The target is NirD, the small subunit of a nitrite reductase, and the binder is a nanobody.

Target sequence: MWQKVATISEIEEGQAKPVDAGGKPVALFKVEGQFYALDNTCPHRGGPLGEGYLKGTEVTCPWHAWTFDVKTGACQGIPGVKQATFPVKIEGDDVLVDV

Starting nanobody sequence: QVQLQESGGGLVQPGGSLRLSCAASGTISTLPLMGWYRQAPGKERELVASINDDGGTYYAESVEGRFTISRDNVKNTLYLQMNSLKPEDTAMYYCRDFIDRSWGQGTQVTVSS

Predicted complex (target, then binder):
Amino acid sequence: MWQKVATISEIEEGQAKPVDAGGKPVALFKVEGQFYALDNTCPHRGGPLGEGYLKGTEVTCPWHAWTFDVKTGACQGIPGVKQATFPVKIEGDDVLVDV
Amino acid sequence: QVQLQESGGGLVQPGGSLRLSCAASGTISTLPLMGWYRQAPGKERELVASINDDGGTYYAESVEGRFTISRDNVKNTLYLQMNSLKPEDTAMYYCRDFIDRSWGQGTQVTVSS
Repeated sequence: MWQKVATISEIEEGQAKPVDAGGKPVALFKVEGQFYALDNTCPHRGGPLGEGYLKGTEVTCPWHAWTFDVKTGACQGIPGVKQATFPVKIEGDDVLVDV
Repeated sequence: QVQLQESGGGLVQPGGSLRLSCAASGTISTLPLMGWYRQAPGKERELVASINDDGGTYYAESVEGRFTISRDNVKNTLYLQMNSLKPEDTAMYYCRDFIDRSWGQGTQVTVSS
């Protein structure tokens, strides 16, 4: 189900932002003009990925430094760990996430 | 621009100990998250341990209880105390700053009889 989570102006290039997608916490990222979305809840101890440190395509959870590729959800250096990803689309000025 | 230099690697017998150091230098702002990775030949790079600026830590299950990560914020130096070393700990060990995404050059640890 597509949920509006932001407007385009609410997120800048290289920003990570926690958003609400119809009650589901989602981390929204803007990288090289494109939007990506992960489940906001780090699988380690629940740290908020949308408040994490984004550089390039990698976001680092601020609690214990688990690091995820925002495009694929893959966790760097921890085999078999992958964060849920969600499709993102733009309609007019609206950023929508399919949750 | 953070530059990282690892040291303290070497050859040890099983059951032995080593202390790795990672000196951070260059244009340093805040280093709130640092850690150690390792890579054995033919394997993917593994996150071994991390530490935040409040002293919160993470350890991989394979090293928990044997390794201790610590930091000296005055010297901008990260440490890894490695005790009860096993042959499977043999790897190149890399220091990382998670904000700038810097890597060091690595220091080799070899555990063999």

The site combines the target's strand residues Tyr53, Lys55, Thr60, Ala65, Trp66 and Thr67 with its loop residues His44, Pro62, Trp63, His64, Gln76, Gly77 and Ile78. Numbering is sequential along each chain, with no antibody scheme applied.

Nothing here is measured: every structure and outcome is computed. Each candidate makes substitutions in the best nanobody design so far and is compared with it.

## Candidate 1

What does p.Arg101Gly do in CDR3?

Prediction: The modelled interaction gets stronger. The binder's arginine packs on the target's Lys55, forms a salt bridge with Glu58, and hydrogen-bonds to Thr60 and the backbones of Tyr53 and Glu58. Glycine keeps no steady contact, so the contacts do not explain the gain; perhaps accommodating arginine costs more than it returns. Gly101 is carried forward.

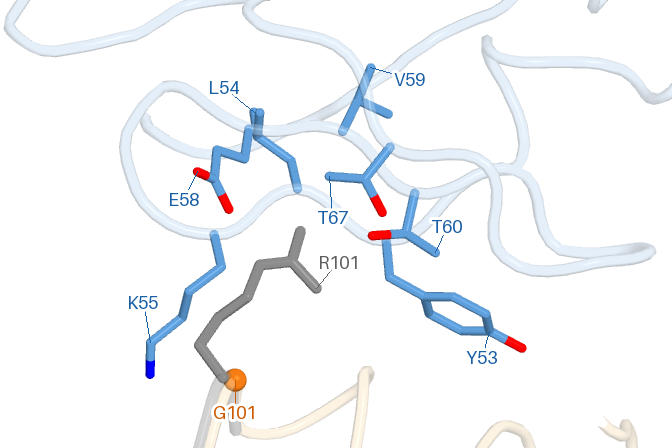
The p.Arg101Gly substitution near the target's Lys55, Glu58 and Thr60, with the old side chain in gray, the new in orange and target residues in blue. Dashes in these pictures mark polar contacts in a single prediction; only those that persist from model to model count as bonds in the text.

## Candidate 2

How does p.Thr30Arg/p.Gly56Asp/p.Phe98Lys fare?

Prediction: This is a far poorer predicted binder, with no reliable pose. Beforehand, the binder's Thr30 has no steady contact, Gly56 grazes the target's His64, and Phe98 packs on the target's Thr60 and Ala65. Three charges arrive together, so none can be singled out. All are dropped.

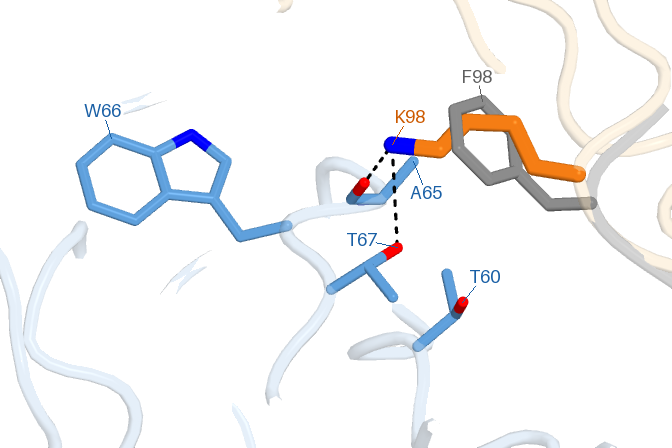
The p.Phe98Lys substitution beside the target's Thr60, Ala65, Trp66 and Thr67.

## Candidate 3

What follows from p.Asn52Arg in CDR2?

Prediction: It is expected to reduce affinity. Arginine keeps asparagine's hydrogen bond to the backbone of the target's Trp63 and adds packing on that residue. Elsewhere, the binder's Leu47 gains packing on the target's Ala65, while its Asp100 loses a salt bridge to the target's Lys55. These mixed changes offer no clear explanation, and Asn52 stays.

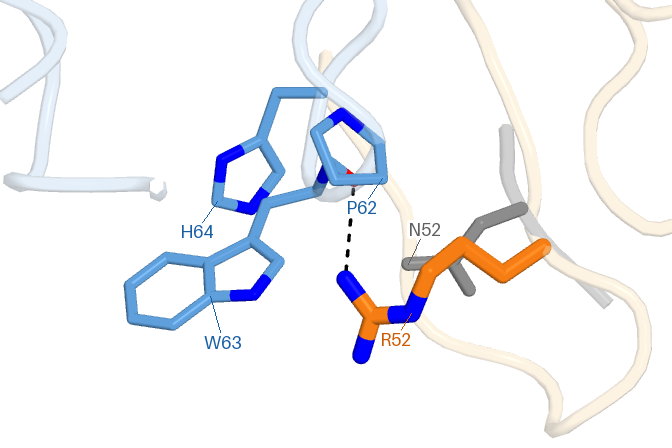
The p.Asn52Arg substitution beside the target's Pro62, Trp63 and His64.

## Candidate 4

How does CDR2 respond to p.Asn52Pro/p.Asp54Ser/p.Gly56Asp?

Prediction: The modelled interaction is essentially unchanged. The binder's Pro52 gives up the hydrogen bond to the target's Trp63 and only brushes it. Position 54 has no steady contact either way, and Asp56 grazes the target's Trp63 as well as His64. The binder's Asp100 again loses its salt bridge. Both bonds seem dispensable here, but the set is not kept.

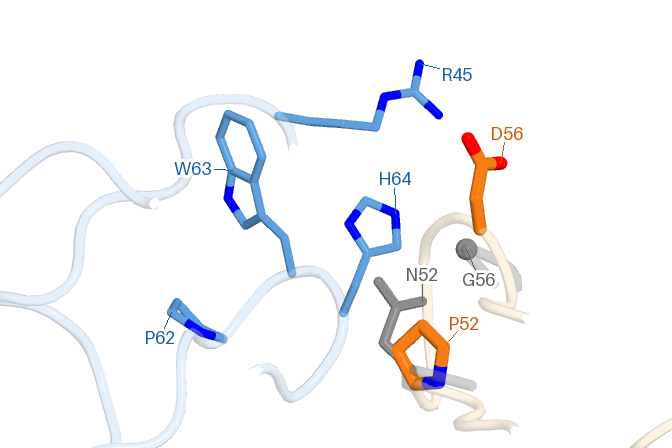
The p.Asn52Pro/p.Gly56Asp substitutions with the target's Arg45, Pro62, Trp63 and His64.

## Candidate 5

What happens with p.Pro32Lys/p.Asn52Pro/p.Gly56Asp?

Prediction: The modelled interface improves. In CDR1, Lys32 only skims the target's Tyr53, as proline does. The binder's Pro52 has no steady contact, its Asp56 grazes the target's Trp63 and His64, and its Asp100 loses the salt bridge. No new contact accounts for the gain, which might come from altered loop shape. All three substitutions are carried forward.

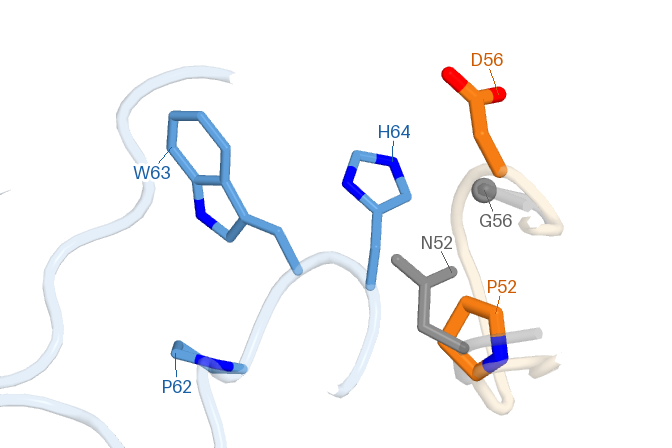
The p.Asn52Pro/p.Gly56Asp substitutions near the target's Pro62, Trp63 and His64.

## Candidate 6

What is the effect of p.Tyr58Ala in CDR2?

Prediction: The substitution is predicted to be harmful. The binder's tyrosine packs on the target's His44, His64 and Trp66, whereas alanine reaches only His64. A broad ring probably covers this aromatic patch in a way that a methyl group cannot. Tyr58 stays.

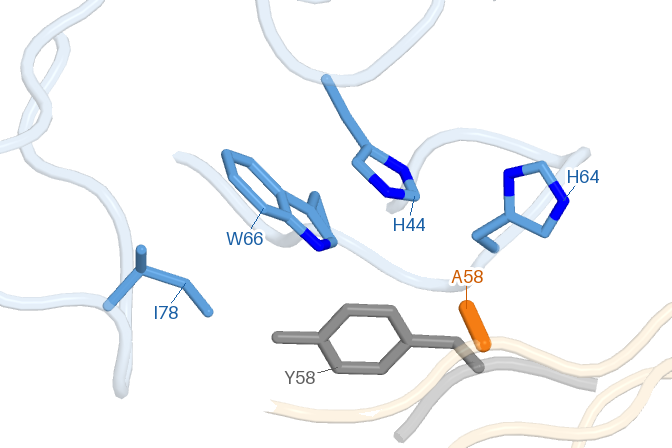
The p.Tyr58Ala substitution facing the target's His44, His64, Trp66 and Ile78.

## Candidate 7

What does p.Asp100Ala do in CDR3?

Prediction: It is predicted to be harmless, though no help. By now the binder's aspartate has only marginal contact with the target's Lys55, and so does alanine. Removing an unpaired charge apparently costs little. Asp100 remains.

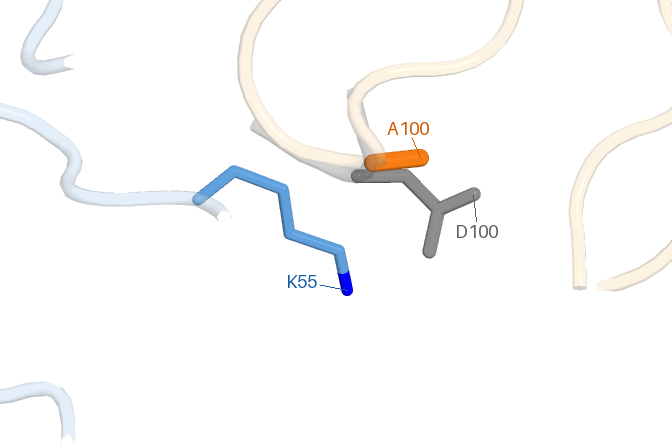
The p.Asp100Ala substitution near the target's Lys55.

## Candidate 8

How does CDR3 take p.Arg96Asn/p.Asp100Glu?

Prediction: The modelled interaction gets weaker. The binder's Arg96 forms a salt bridge with the target's Glu58 and a hydrogen bond with Gln76; asparagine makes neither. Glu100 gains a backbone hydrogen bond to the target's Lys55, but the binder's framework Tyr37 loses its hydrogen bond and packing with Gln76. Losing hold of Gln76 altogether may be the cost. The pair is discarded.

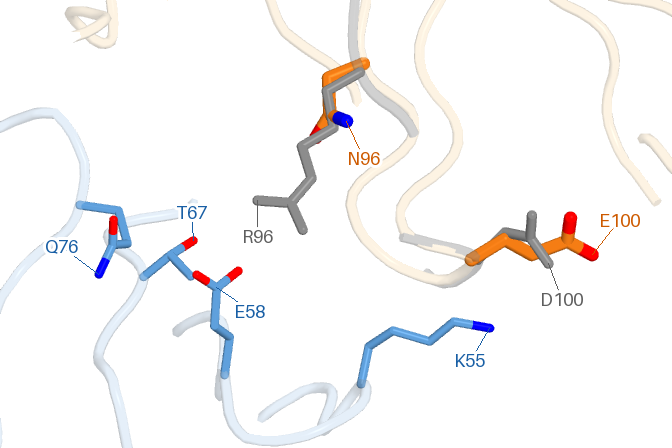
The p.Arg96Asn/p.Asp100Glu substitutions with the target's Lys55, Glu58, Thr67 and Gln76.

## Candidate 9

Where does p.Thr57Val/p.Phe98Met lead?

Prediction: The modelled interface deteriorates sharply. The binder's Val57 loses threonine's faint contact with the target's His64. Met98 still packs on the target's Ala65 but trades packing on Thr60 for a backbone hydrogen bond. Thinner coverage of Thr60 may contribute, although such modest changes hardly explain so large a drop. Neither substitution is kept.

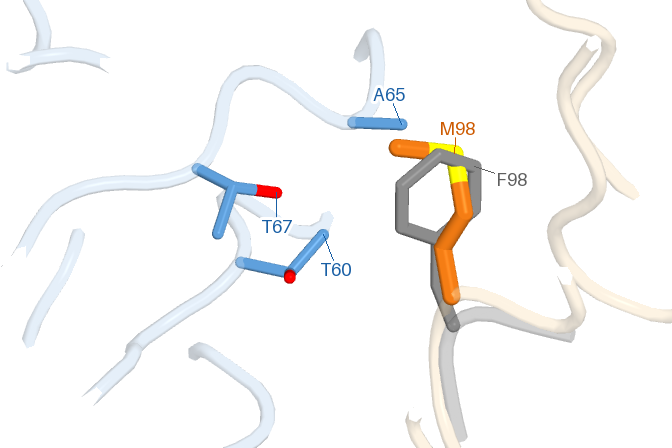
The p.Phe98Met substitution beside the target's Thr60, Ala65 and Thr67.

## Candidate 10

What comes of p.Leu33Ala/p.Phe98Lys/p.Asp100Glu?

Prediction: The combination is expected to enhance affinity. The binder's Lys98 keeps packing on the target's Thr60 and Ala65, makes a backbone hydrogen bond to Thr60, and hydrogen-bonds to Thr67 and the Ala65 backbone. Lysine's hydrocarbon stem and amino tip seem to suit this partly polar surface. Glu100 forms a salt bridge with the target's Lys55.

In CDR1, Ala33 gives up leucine's packing on the target's Tyr53, Pro62 and Ala65, merely brushing Thr60 and Ala65. The binder's Tyr37 and Leu47 gain packing on the target's Gly77, and its Pro52 on Trp63, while its Tyr58 stops packing on His64. Since Lys98 also appears in candidate 2, its surroundings probably matter; alanine may give it room. All three are carried forward and share the credit.

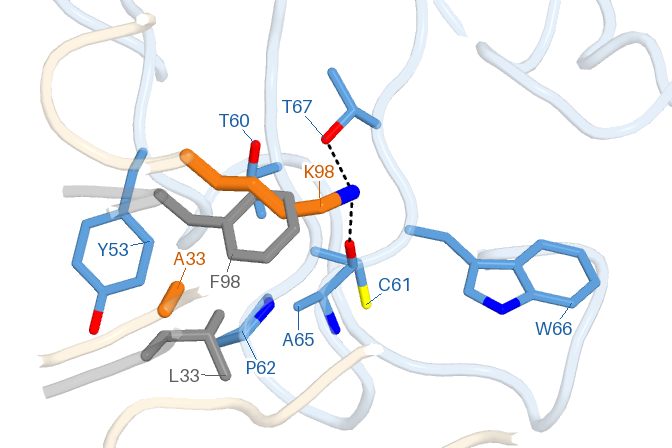
The p.Leu33Ala/p.Phe98Lys substitutions with the target's Tyr53, Thr60, Pro62, Ala65 and Thr67.

## Candidate 11

How does p.Asp56Gly/p.Tyr58Leu/p.Gly101Asp compare?

Prediction: It is expected to reduce affinity greatly, and its placement is uncertain. Beforehand, the binder's Tyr58 packs on the target's His44, Trp66 and Ile78, while Asp56 and Gly101 make only glancing contacts. Losing the ring is a plausible cause, given candidate 6, but is not isolated here. The set is dropped.

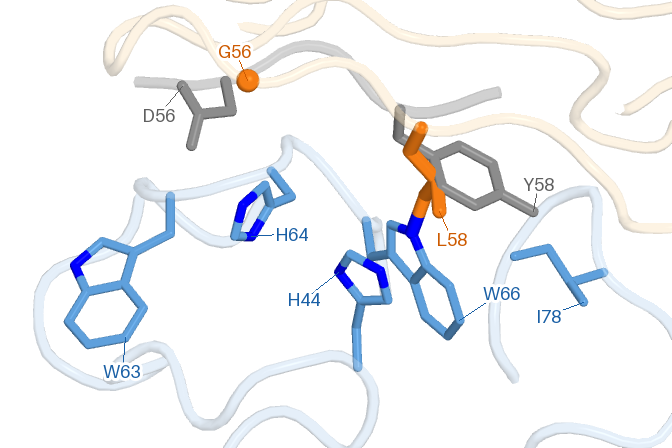
The p.Asp56Gly/p.Tyr58Leu substitutions with the target's His44, Trp63, His64, Trp66 and Ile78.

## Candidate 12

What does p.Asp54Ser do on its own?

Prediction: Expected affinity stays about level. The binder's aspartate grazes the target's Pro62, and serine grazes Pro62 and Trp63. This CDR2 position seems too peripheral for its charge to matter. Asp54 remains.

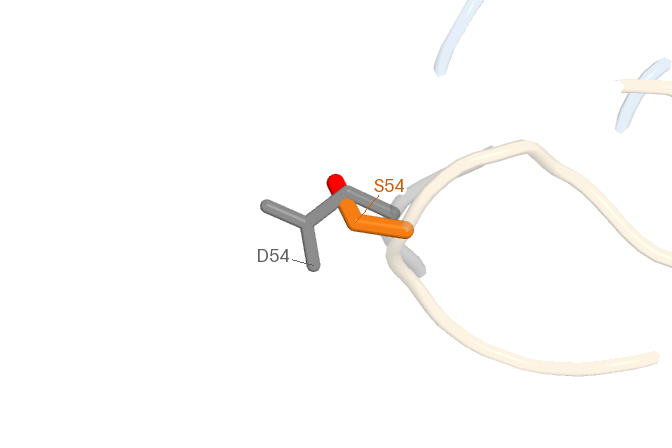
The p.Asp54Ser substitution, with no target residue close enough to be drawn.

## Candidate 13

What results from p.Thr30Arg/p.Ala33Phe/p.Pro52Phe?

Prediction: The modelled interaction gets much weaker, and no dependable pose emerges. Before the change, the binder's Thr30 has no steady contact, Ala33 lies lightly against the target's Thr60 and Ala65, and Pro52 packs on the target's Trp63 and His64. The new rings may crowd these spots, although Arg30, also present in candidate 2, could contribute. None is kept.

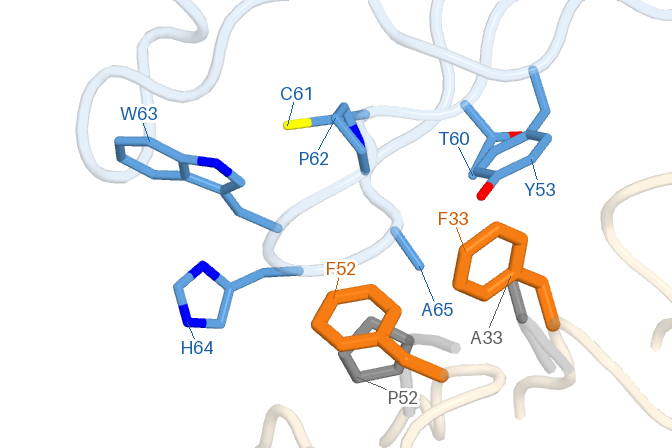
The p.Ala33Phe/p.Pro52Phe substitutions near the target's Tyr53, Thr60, Trp63, His64 and Ala65.

## Candidate 14

What is the effect of p.Ser50Leu in CDR2?

Prediction: It is predicted to be very harmful. The binder's serine hydrogen-bonds to the backbone of the target's His64; leucine instead packs on Ala65 and Trp66. The binder's Asp56 gains a salt bridge with the target's Arg45, but Tyr37, Pro52 and Tyr58 lose packing on the target's Gly77, Trp63 and His44, respectively. Leucine probably both removes a useful bond and pushes its neighbours out of place. Ser50 stays.

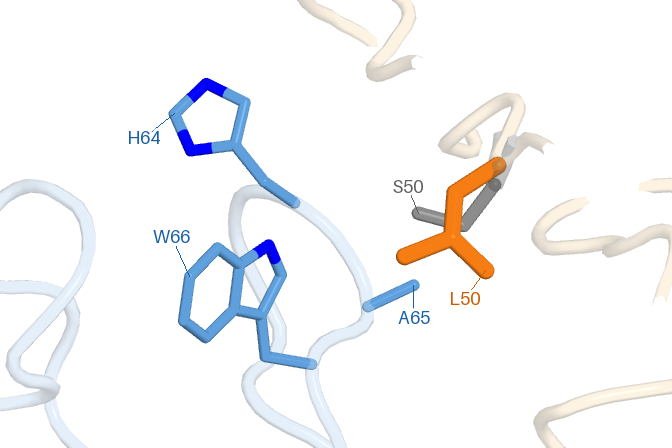
The p.Ser50Leu substitution against the target's His64, Ala65 and Trp66.

## Candidate 15

How does p.Pro52Glu/p.Gly55Arg/p.Arg96Gly turn out?

Prediction: The result is a much poorer predicted binder that cannot be placed with confidence. The substitutions replace the binder's Pro52, packed on the target's Trp63 and His64; its Gly55, which skims Trp63; and its Arg96, bonded to the target's Glu58 and Gln76. Long charged side chains may fit badly beside Trp63, but the cause is unresolved. All are discarded.

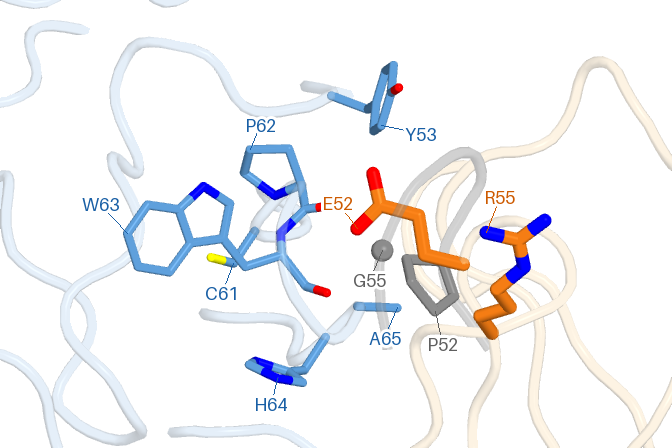
The p.Pro52Glu/p.Gly55Arg substitutions, laid onto the earlier design's pose, near the target's Pro62, Trp63 and His64.

## Candidate 16

What happens with p.Ile28Thr/p.Arg96Asn?

Prediction: This is a better predicted binder. Position 28 in CDR1 has no steady contact either way. The binder's Asn96 gives up arginine's bonds to the target's Glu58 and Gln76, only brushing the latter, and Glu100 loses its salt bridge. However, the binder's Ala33 now packs on the target's Tyr53, its Ser50 packs on Ala65, and its Asp56 forms a backbone-to-backbone hydrogen bond with Trp63.

Unlike in candidate 8, the binder's Tyr37 keeps hold of the target's Gln76, which may make arginine expendable and allow a closer fit elsewhere. Both substitutions are carried forward.

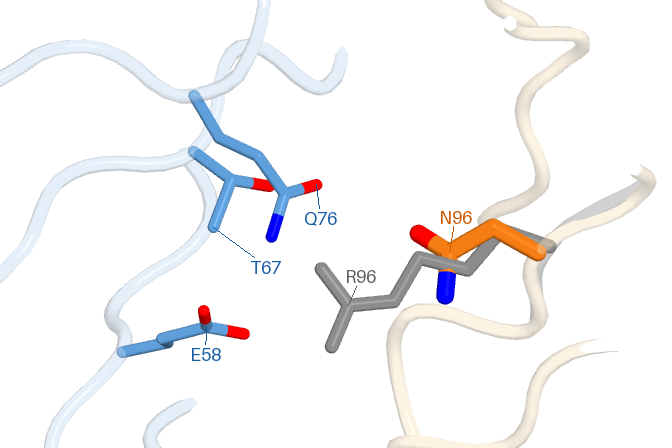
The p.Arg96Asn substitution near the target's Glu58, Thr67 and Gln76.

## Candidate 17

What does p.Ser50Gly/p.Asp53Tyr/p.Asp56Tyr do to CDR2?

Prediction: The modelled interface deteriorates badly, leaving no trustworthy pose. Beforehand, the binder's Ser50 bonds to the target's His64 backbone and packs on Ala65, its Asp53 grazes the target's Tyr53, and its Asp56 pairs with the target's Trp63 backbone. Removing the serine hydroxyl or adding bulky rings could each disturb this fit. The set is dropped.

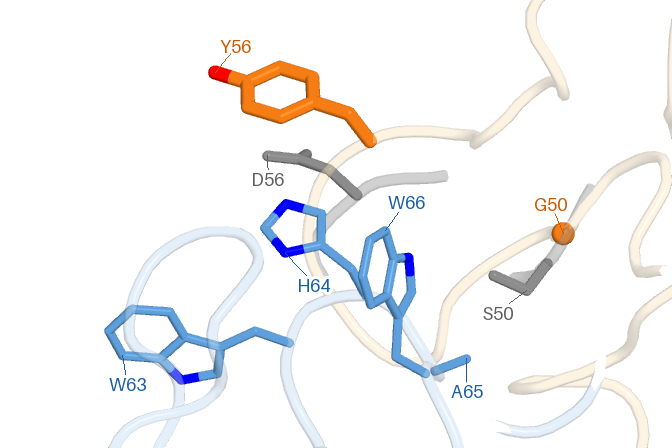
The p.Ser50Gly/p.Asp56Tyr substitutions with the target's Trp63, His64, Ala65 and Trp66.

## Candidate 18

How does p.Thr30Ser/p.Asp56Arg/p.Lys98Ile fare?

Prediction: A large loss of affinity is expected, and the pose is unresolved. The binder's Thr30 has no steady contact to lose. Arg56 reverses the charge beside the target's Trp63, and isoleucine cannot reproduce lysine's side-chain hydrogen bonding at the target's Ala65 and Thr67. Either could matter, and none of the three is kept.

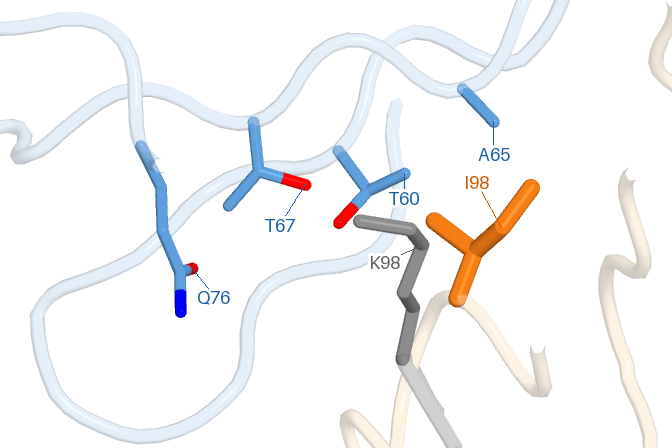
The p.Lys98Ile substitution with the target's Thr60, Ala65, Thr67 and Gln76.

## The final design

Candidate 16 is the best overall, a far better predicted binder than the start, with a confidently modelled interface. It carries p.Ile28Thr/p.Pro32Lys/p.Leu33Ala/p.Asn52Pro/p.Gly56Asp/p.Arg96Asn/p.Phe98Lys/p.Asp100Glu/p.Arg101Gly.

Final sequence: QVQLQESGGGLVQPGGSLRLSCAASGTTSTLKAMGWYRQAPGKERELVASIPDDGDTYYAESVEGRFTISRDNVKNTLYLQMNSLKPEDTAMYYCNDKIEGSWGQGTQVTVSS

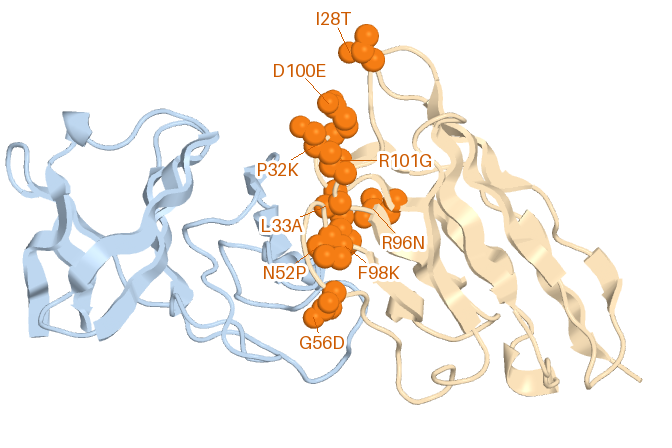
The whole final complex, with the target in pale blue, the binder in pale orange and side chains that differ from the start as orange spheres.

## What this target wants

The predictions favor a close fit along the target's Trp63 to Thr67. Single substitutions support a small hydrogen-bonding serine at binder position 50, against the target's His64 backbone, and an aromatic ring at 58, over the target's His44 and Trp66. Evidence from combinations favors compact Pro52 and backbone-bonded Asp56 beside the target's Trp63, and a long, polar-tipped Lys98 across its Thr60, Ala65 and Thr67, together with small Ala33.

The binder's framework also carries the modelled interface: Tyr37 and Trp103 lay their rings on the target's Gln76, and hydrophobic Leu47 packs on the target's Gly77 and Ile78. The binder's Ala33 and Ile99 supply nonpolar packing on the target's Tyr53.

The predictions argue against bulk at binder position 50, losing the ring at 58, and arginine at 52 or 101. Less certainly, they disfavor large rings at 33 and 52, and loosening Tyr37 from the target's Gln76. Salt bridges to the target's Lys55 and Glu58 appear optional, since the best predicted binder has none.